User: How can a small helical binder grip a surface where exposed aromatic rings sit among charges of both signs? The target is chloroplastic 30S ribosomal protein 3 from Euglenaceae.

Target: METNFIILRFLWLEKSIAVSLDYSVENNSFPLTEYYFWPQSDAWDDIRIFLENSTWITQSESIYLLNTLTEVINYWQDKNEHDLKNLENAIKLFTRVRFVNS

Starting binder: NNETVYERVARIDVRRAYRFLYEMQEAYEKVQADGNADPKIAKLVTIFYGIAQKQMKRLLAALSPELAEEFTAEARAAYEKLRQ

Folding the sequences together gives this model.
């Protein structure tokens, strides 16, 4: 059975956290948006606007995605350092999102 | 060999966006040719094709001309292997 997901994808950086939305199906993932950078821009609002303009995404999914985005941004913001250890901990905590490996 | 995280991500994203673009182009052409296509599916395919075009444009515009050419060529080669 094929499972289709709209999933958040993050770049875990020292001075910012960047987010995009991916369309994920089976073993493939397609970027729906560009990366939006927090806190240099209001990435939360950028994702909200995309979701509001996307008539093919349910309001329930949009709320879930925005709540998840808030959780990840807050987690990133609360760290003093954004090293590999903190990224690995974030990956373990937020299994419902994708972090870019480097 | 000293590729930044940004360049590594961009390389991956160009490959993904290239595949997305050509798969959605094909789906779009099939829907346009099919007189009995489900209108809801046709609308979604049209939206995704538009997104795919926009994403490819934005990714390449963010790169130097040299990197844009390199990453596109790699993406094309990977896509051609996938279709074999």

Expert: It has to cover nonpolar patches without leaving charges buried and unpaired. Initially, the binder's helix 1 meets the target's Arg9, Asp22, Phe30 and Phe37, while helix 2 meets its Tyr23, Leu32, Glu34 and Trp56. All structures and binding effects here come from computation, not measurement.

User: With that binder as the baseline, do F48Y and Q55E leave affinity intact?

Expert: No, predicted affinity drops sharply. Phe48 originally touches target Tyr23 and Trp56, and Gln55 target Leu32 and Thr33. A new hydroxyl or charge may be costly to bury, but no reliable pose emerges to check.

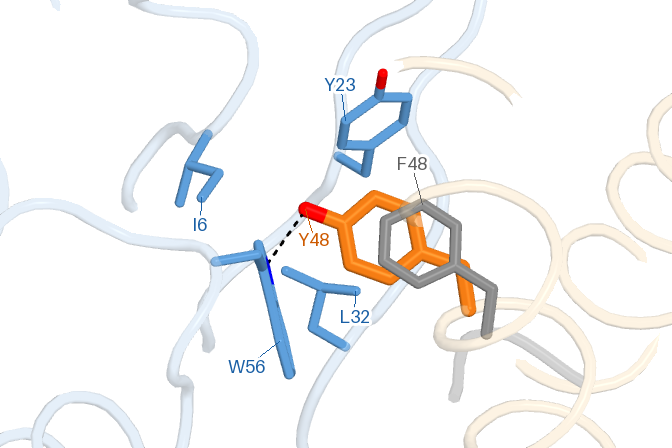
F48Y near target Tyr23, Leu32 and Trp56, with the old side chain gray, the new orange and target residues blue. Each close-up shows one of several predicted models, with close polar atoms joined by dashes; the description keeps to bonds found in a majority of the models.

User: Do Y6F and R19M do anything to binding?

Expert: Yes, they are predicted to weaken it. Tyr6 rests on target Phe37, and Arg19 hydrogen-bonds to target Asn28. Both lose polar groups, though the uncertain placement leaves the cause open.

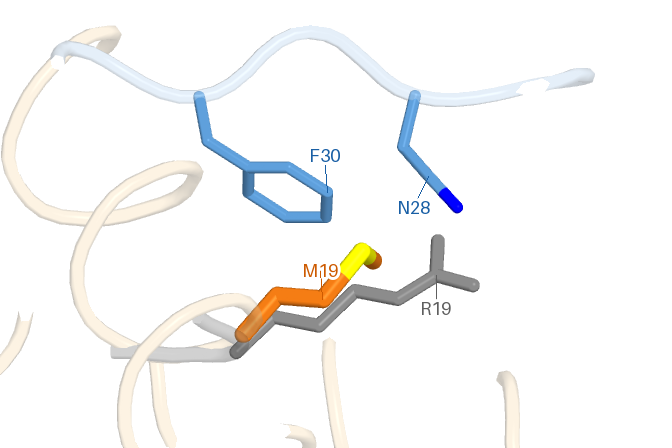
R19M beside target Asn28 and Phe30.

User: What is the expected outcome of R16Y with A17E?

Expert: Probably much weaker binding, with no dependable pose. Tyrosine cannot reproduce Arg16's salt bridge to target Asp22, and Glu17 puts a charge where alanine grazes target Pro31.

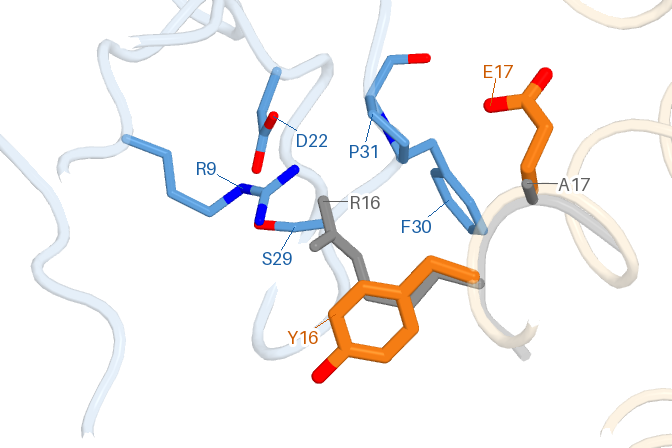
R16Y and A17E near target Arg9, Asp22 and Pro31.

User: Do V5H and F48V make a better binder?

Expert: No, it is predicted to be about the same, so the baseline stays. His5 packs against target Leu13 and Phe37, perhaps offsetting Val48's loss of target Tyr23 and Trp56.

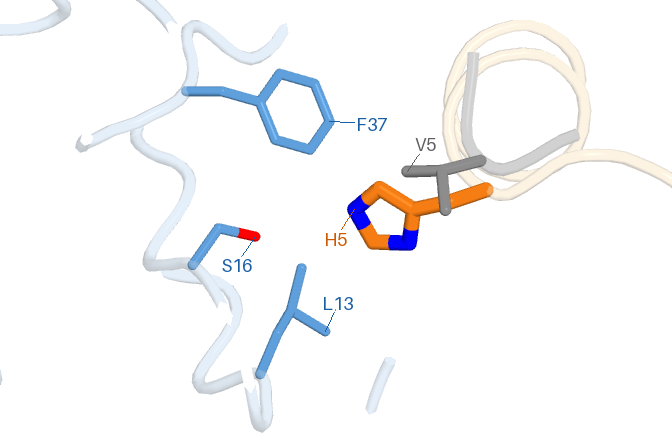
V5H near target Leu13 and Phe37, with the old binder overlaid on the new pose.

User: Does affinity survive Y6F with A17R?

Expert: No, modelled affinity falls. Tyr6 loses its hydroxyl and a long cation replaces the alanine beside target Pro31. Without a trustworthy pose, neither can be blamed.

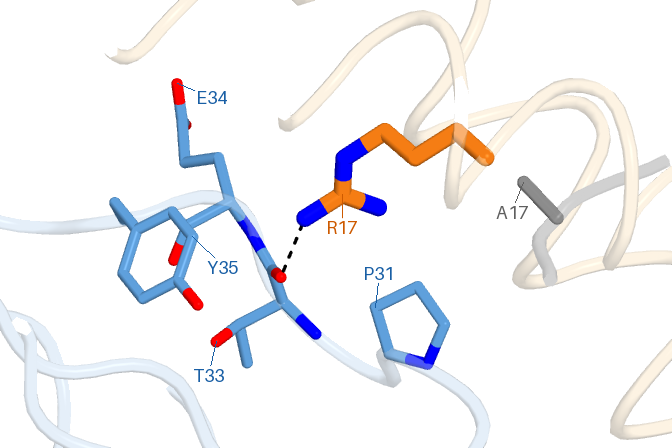
A17R near target Pro31, Thr33 and Glu34.

User: Do E29K and Q55L affect binding?

Expert: Yes, they greatly strengthen predicted binding, and this candidate becomes the baseline. Gln55 touches target Leu32 and Thr33, whereas Leu55 lies across Pro31, Thr33 and Glu34, plausibly covering their carbon atoms better. The binder's position 29 makes no lasting contact either way, but could contribute through charge.

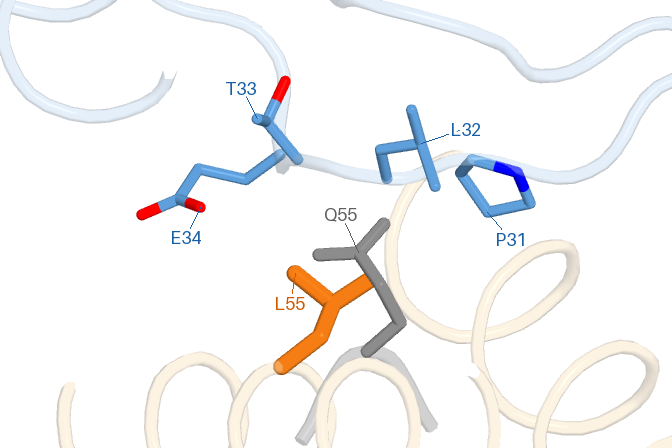
Q55L against target Pro31, Leu32, Thr33 and Glu34.

User: What should we expect from R16Q and A17D?

Expert: Probably greatly diminished binding, and the pose is unresolved. Glutamine lacks the charge that pairs with target Asp22, while Asp17 brings an acid beside target Pro31.

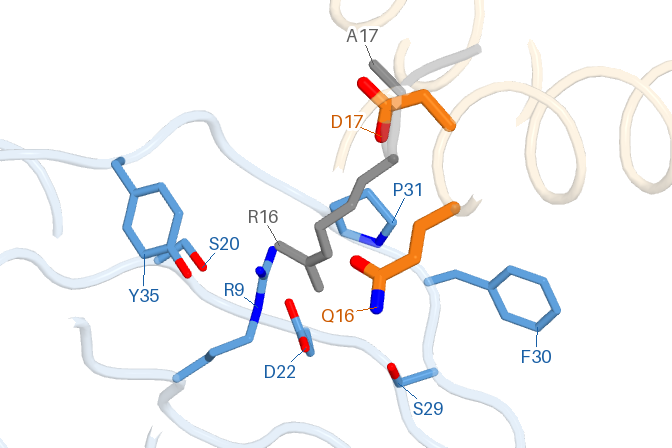
R16Q and A17D near target Arg9, Asp22 and Pro31.

User: Is the binder better with R16H and E23W?

Expert: No, far worse in the prediction. His16 hydrogen-bonds to target Arg9 but gives up the Asp22 salt bridge, possibly a poor trade. Trp23 touches target Phe30, as glutamate already does.

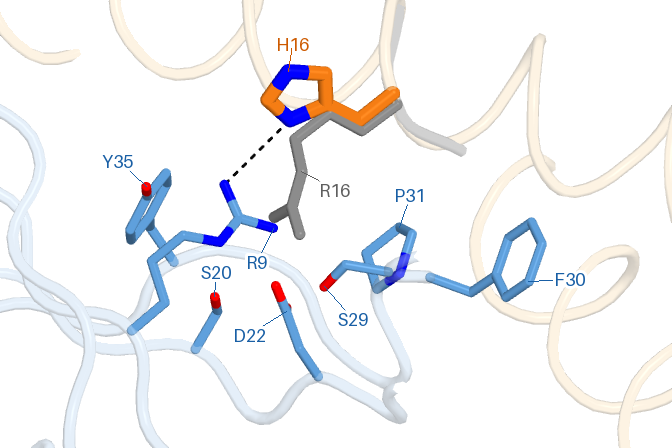
R16H near target Arg9, Asp22 and Pro31.

User: Do L44P and L55E preserve affinity?

Expert: No, computed affinity drops steeply, with no convincing pose. Leu44 has no steady target contact, but proline could disrupt helix 2. Glu55 would also put an acid beside target Glu34.

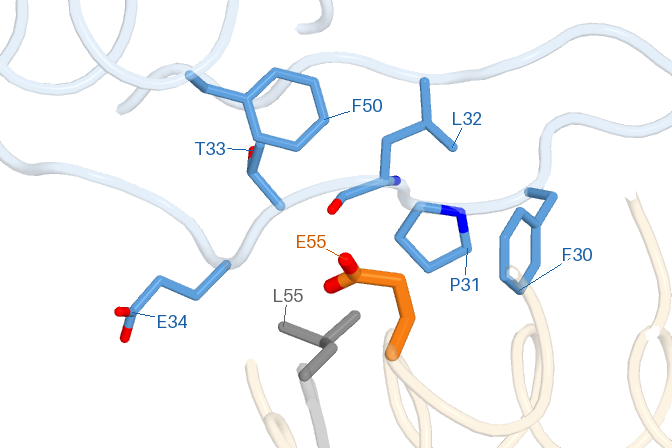
L55E near target Pro31, Thr33 and Glu34.

User: Do V5L and D13P change binding at all?

Expert: Not really, the prediction is neutral and the baseline stands. Leu5 keeps target Leu13. Pro13 still touches target Tyr35 but loses aspartate's hydrogen bond to its backbone, and the binder's Tyr6 and Val9 lose packing. The contacts do not explain this tolerance.

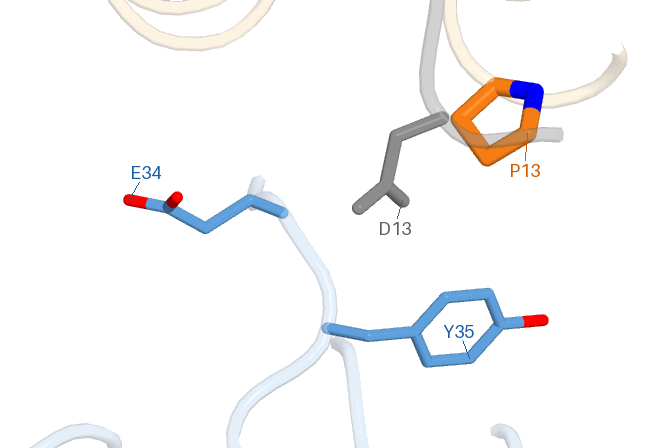
D13P beside target Glu34 and Tyr35.

User: What is the likely result of L55Q with T72I?

Expert: Probably much poorer binding. Gln55 keeps only target Thr33, losing Pro31 and Glu34. The binder's position 72, in helix 3, makes no steady contact, so losing leucine is the likelier cause.

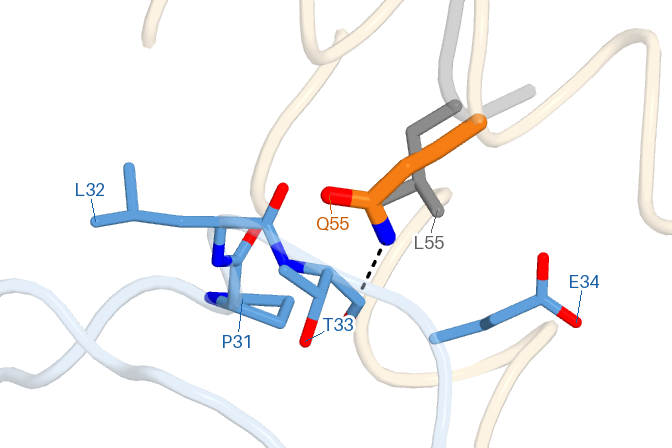
L55Q near target Pro31, Thr33 and Glu34.

User: Do R16T and R19Q improve the binder?

Expert: No, it is modelled as far worse. Thr16 touches target Pro31 but no longer reaches Asp22, and Gln19 loses the hydrogen bond to target Asn28. Both may be too short.

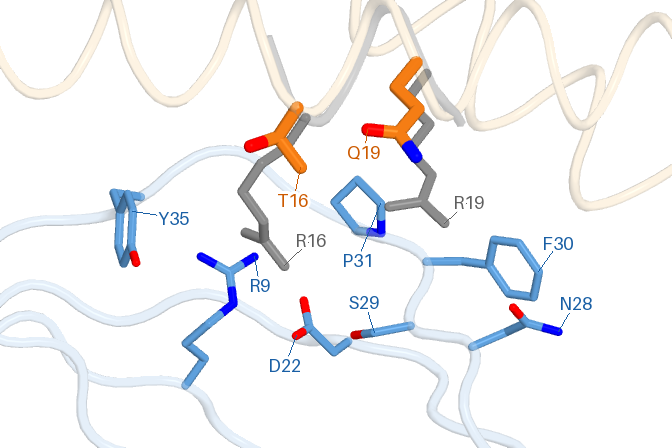
R16T and R19Q near target Asp22, Asn28 and Pro31.

User: Is affinity intact after R16D and I51F?

Expert: No, predicted affinity falls heavily. Asp16 forms a salt bridge with target Arg9 in place of arginine's with Asp22, so merely having an ion pair seems insufficient. Phe51 keeps target Trp56 but loses Leu32.

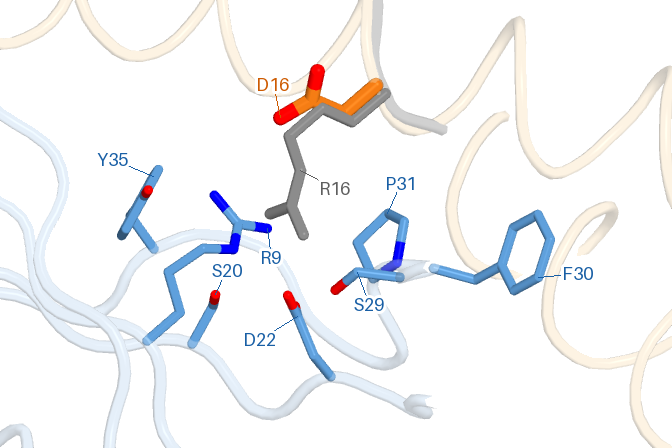
R16D near target Arg9 and Asp22.

User: Do F20M and E23Q do anything to binding?

Expert: Not really, predicted binding holds and the baseline stays. Met20 covers target Phe30 and Pro31 as phenylalanine does, suggesting a ring is optional. Gln23 only brushes Phe30, which the binder's Met24 now contacts.

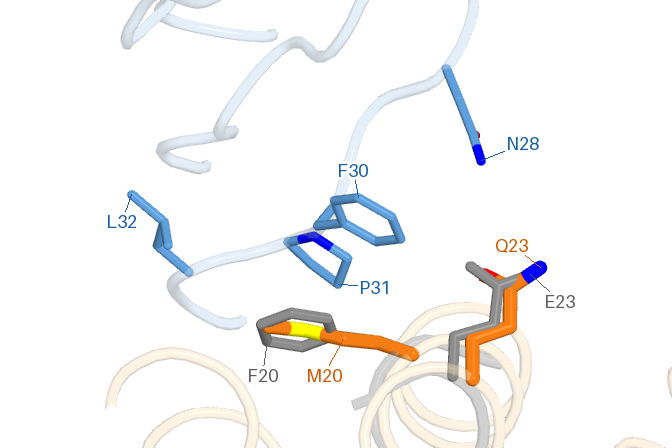
F20M and E23Q near target Phe30 and Pro31.

User: What outcome is expected for I12V and R58E?

Expert: Probably unchanged binding, so neither is kept. Val12, like isoleucine, skims target Tyr35. Glu58 replaces a salt bridge to target Glu34 with like charges, so that bridge may contribute little.

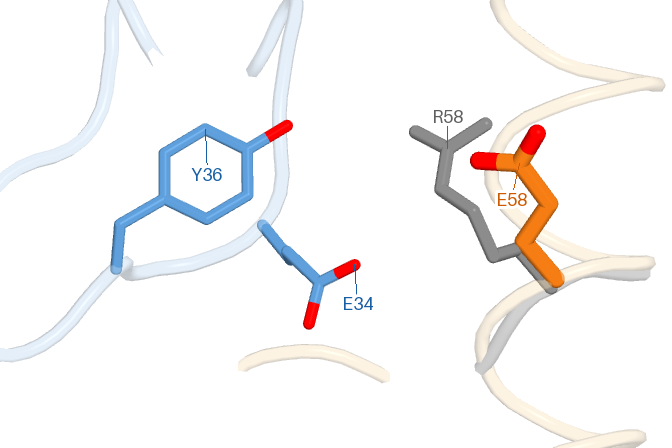
R58E near target Glu34 and Tyr36.

User: Do F48N and L55V make a better binder?

Expert: No, a much worse one by prediction, with no settled pose. Asparagine is small and polar for the patch of target Tyr23, Leu32 and Trp56, and valine may fall short of leucine's contacts.

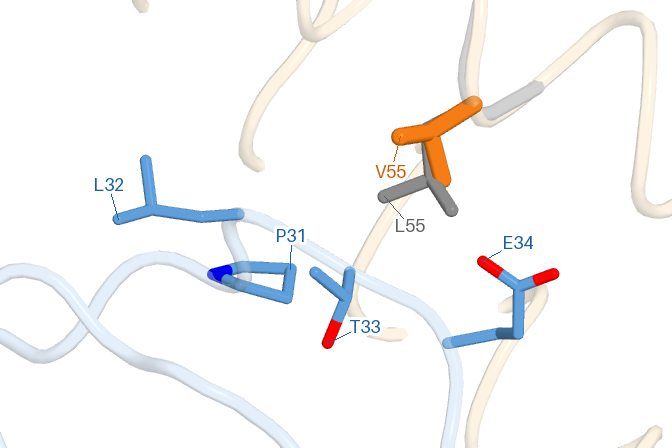
L55V near target Pro31, Thr33 and Glu34, with the variant overlaid on the earlier design's pose.

User: Do R16Y and E23R leave affinity intact?

Expert: No, expected affinity drops sharply. Tyr16 retains packing against target Arg9 and Pro31 but loses the Asp22 salt bridge. The binder's Arg23 takes over Arg19's hydrogen bond to target Asn28, apparently without compensating.

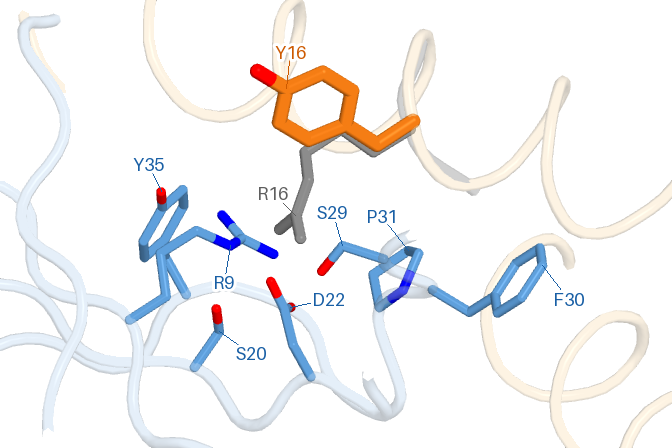
R16Y near target Arg9, Asp22 and Pro31.

User: Do R16W and F48L alter binding?

Expert: Yes, they greatly weaken it in the model. Trp16 also packs against target Arg9 and Pro31 without pairing with Asp22. Leu48 keeps target Tyr23 but loses Leu32 and Trp56.

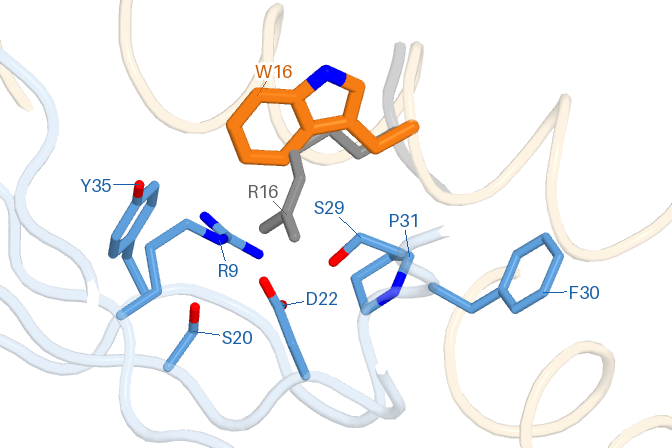
R16W near target Arg9, Asp22 and Pro31.

User: What is the expected outcome of F48L with R58K?

Expert: Probably improved binding, making this the new baseline. Leu48 again keeps only target Tyr23, and Lys58 preserves the salt bridge to target Glu34. The contacts do not explain the gain, but it suggests R16W drove the previous candidate's loss.

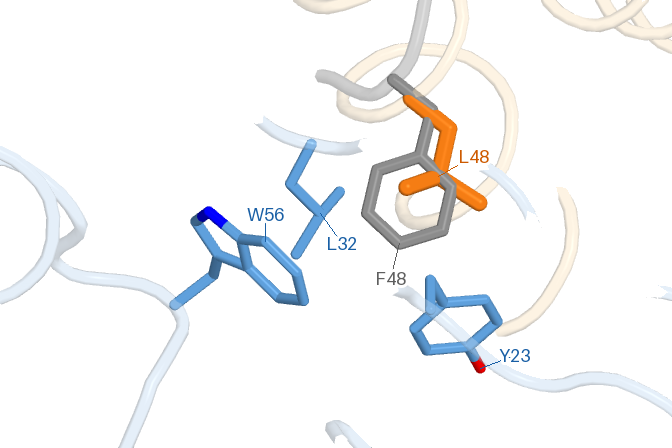
F48L near target Tyr23, Leu32 and Trp56.

User: Which design is best overall?

Expert: That one, carrying E29K, F48L, Q55L and R58K. It is predicted to bind far better than the start, with a confidently modelled interface.

Final binder: NNETVYERVARIDVRRAYRFLYEMQEAYKKVQADGNADPKIAKLVTILYGIAQKLMKKLLAALSPELAEEFTAEARAAYEKLRQ

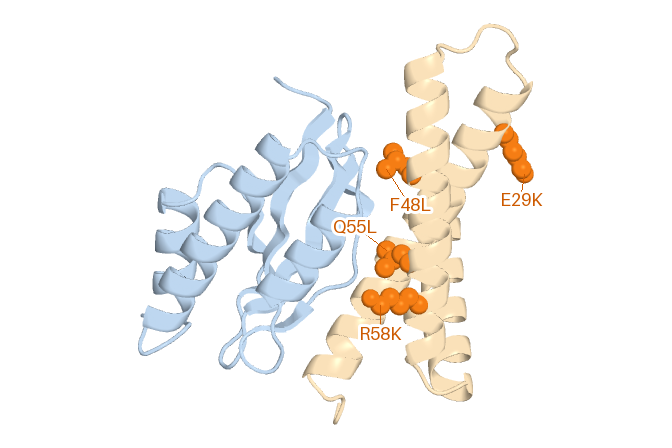
The final complex, with the target pale blue, the binder pale orange and side chains changed from the start as orange spheres.

User: So what does this target want from a binder?

Expert: The predictions favor arginine at binder position 16, long enough to pack along target Arg9 and Pro31 and charged to pair with Asp22. They also favor leucine at 55, across target Pro31, Thr33 and Glu34. Every candidate giving up either fares far worse, though substitutions always come in pairs, so individual effects are inferred.

Nonpolar side chains suit binder position 20, on target Phe30 and Pro31, and 48, where leucine suffices against target Tyr23. The binder's Leu44, Ile47 and Ile51 cover target Trp56, while its Tyr6 and Val9 cover Phe37. Binder positions 5, 13 and 58 look more forgiving.

The predictions argue against replacing Arg16, and more tentatively against polar or shorter residues at 55, polar ones at 48, charges at 17 and proline at 44.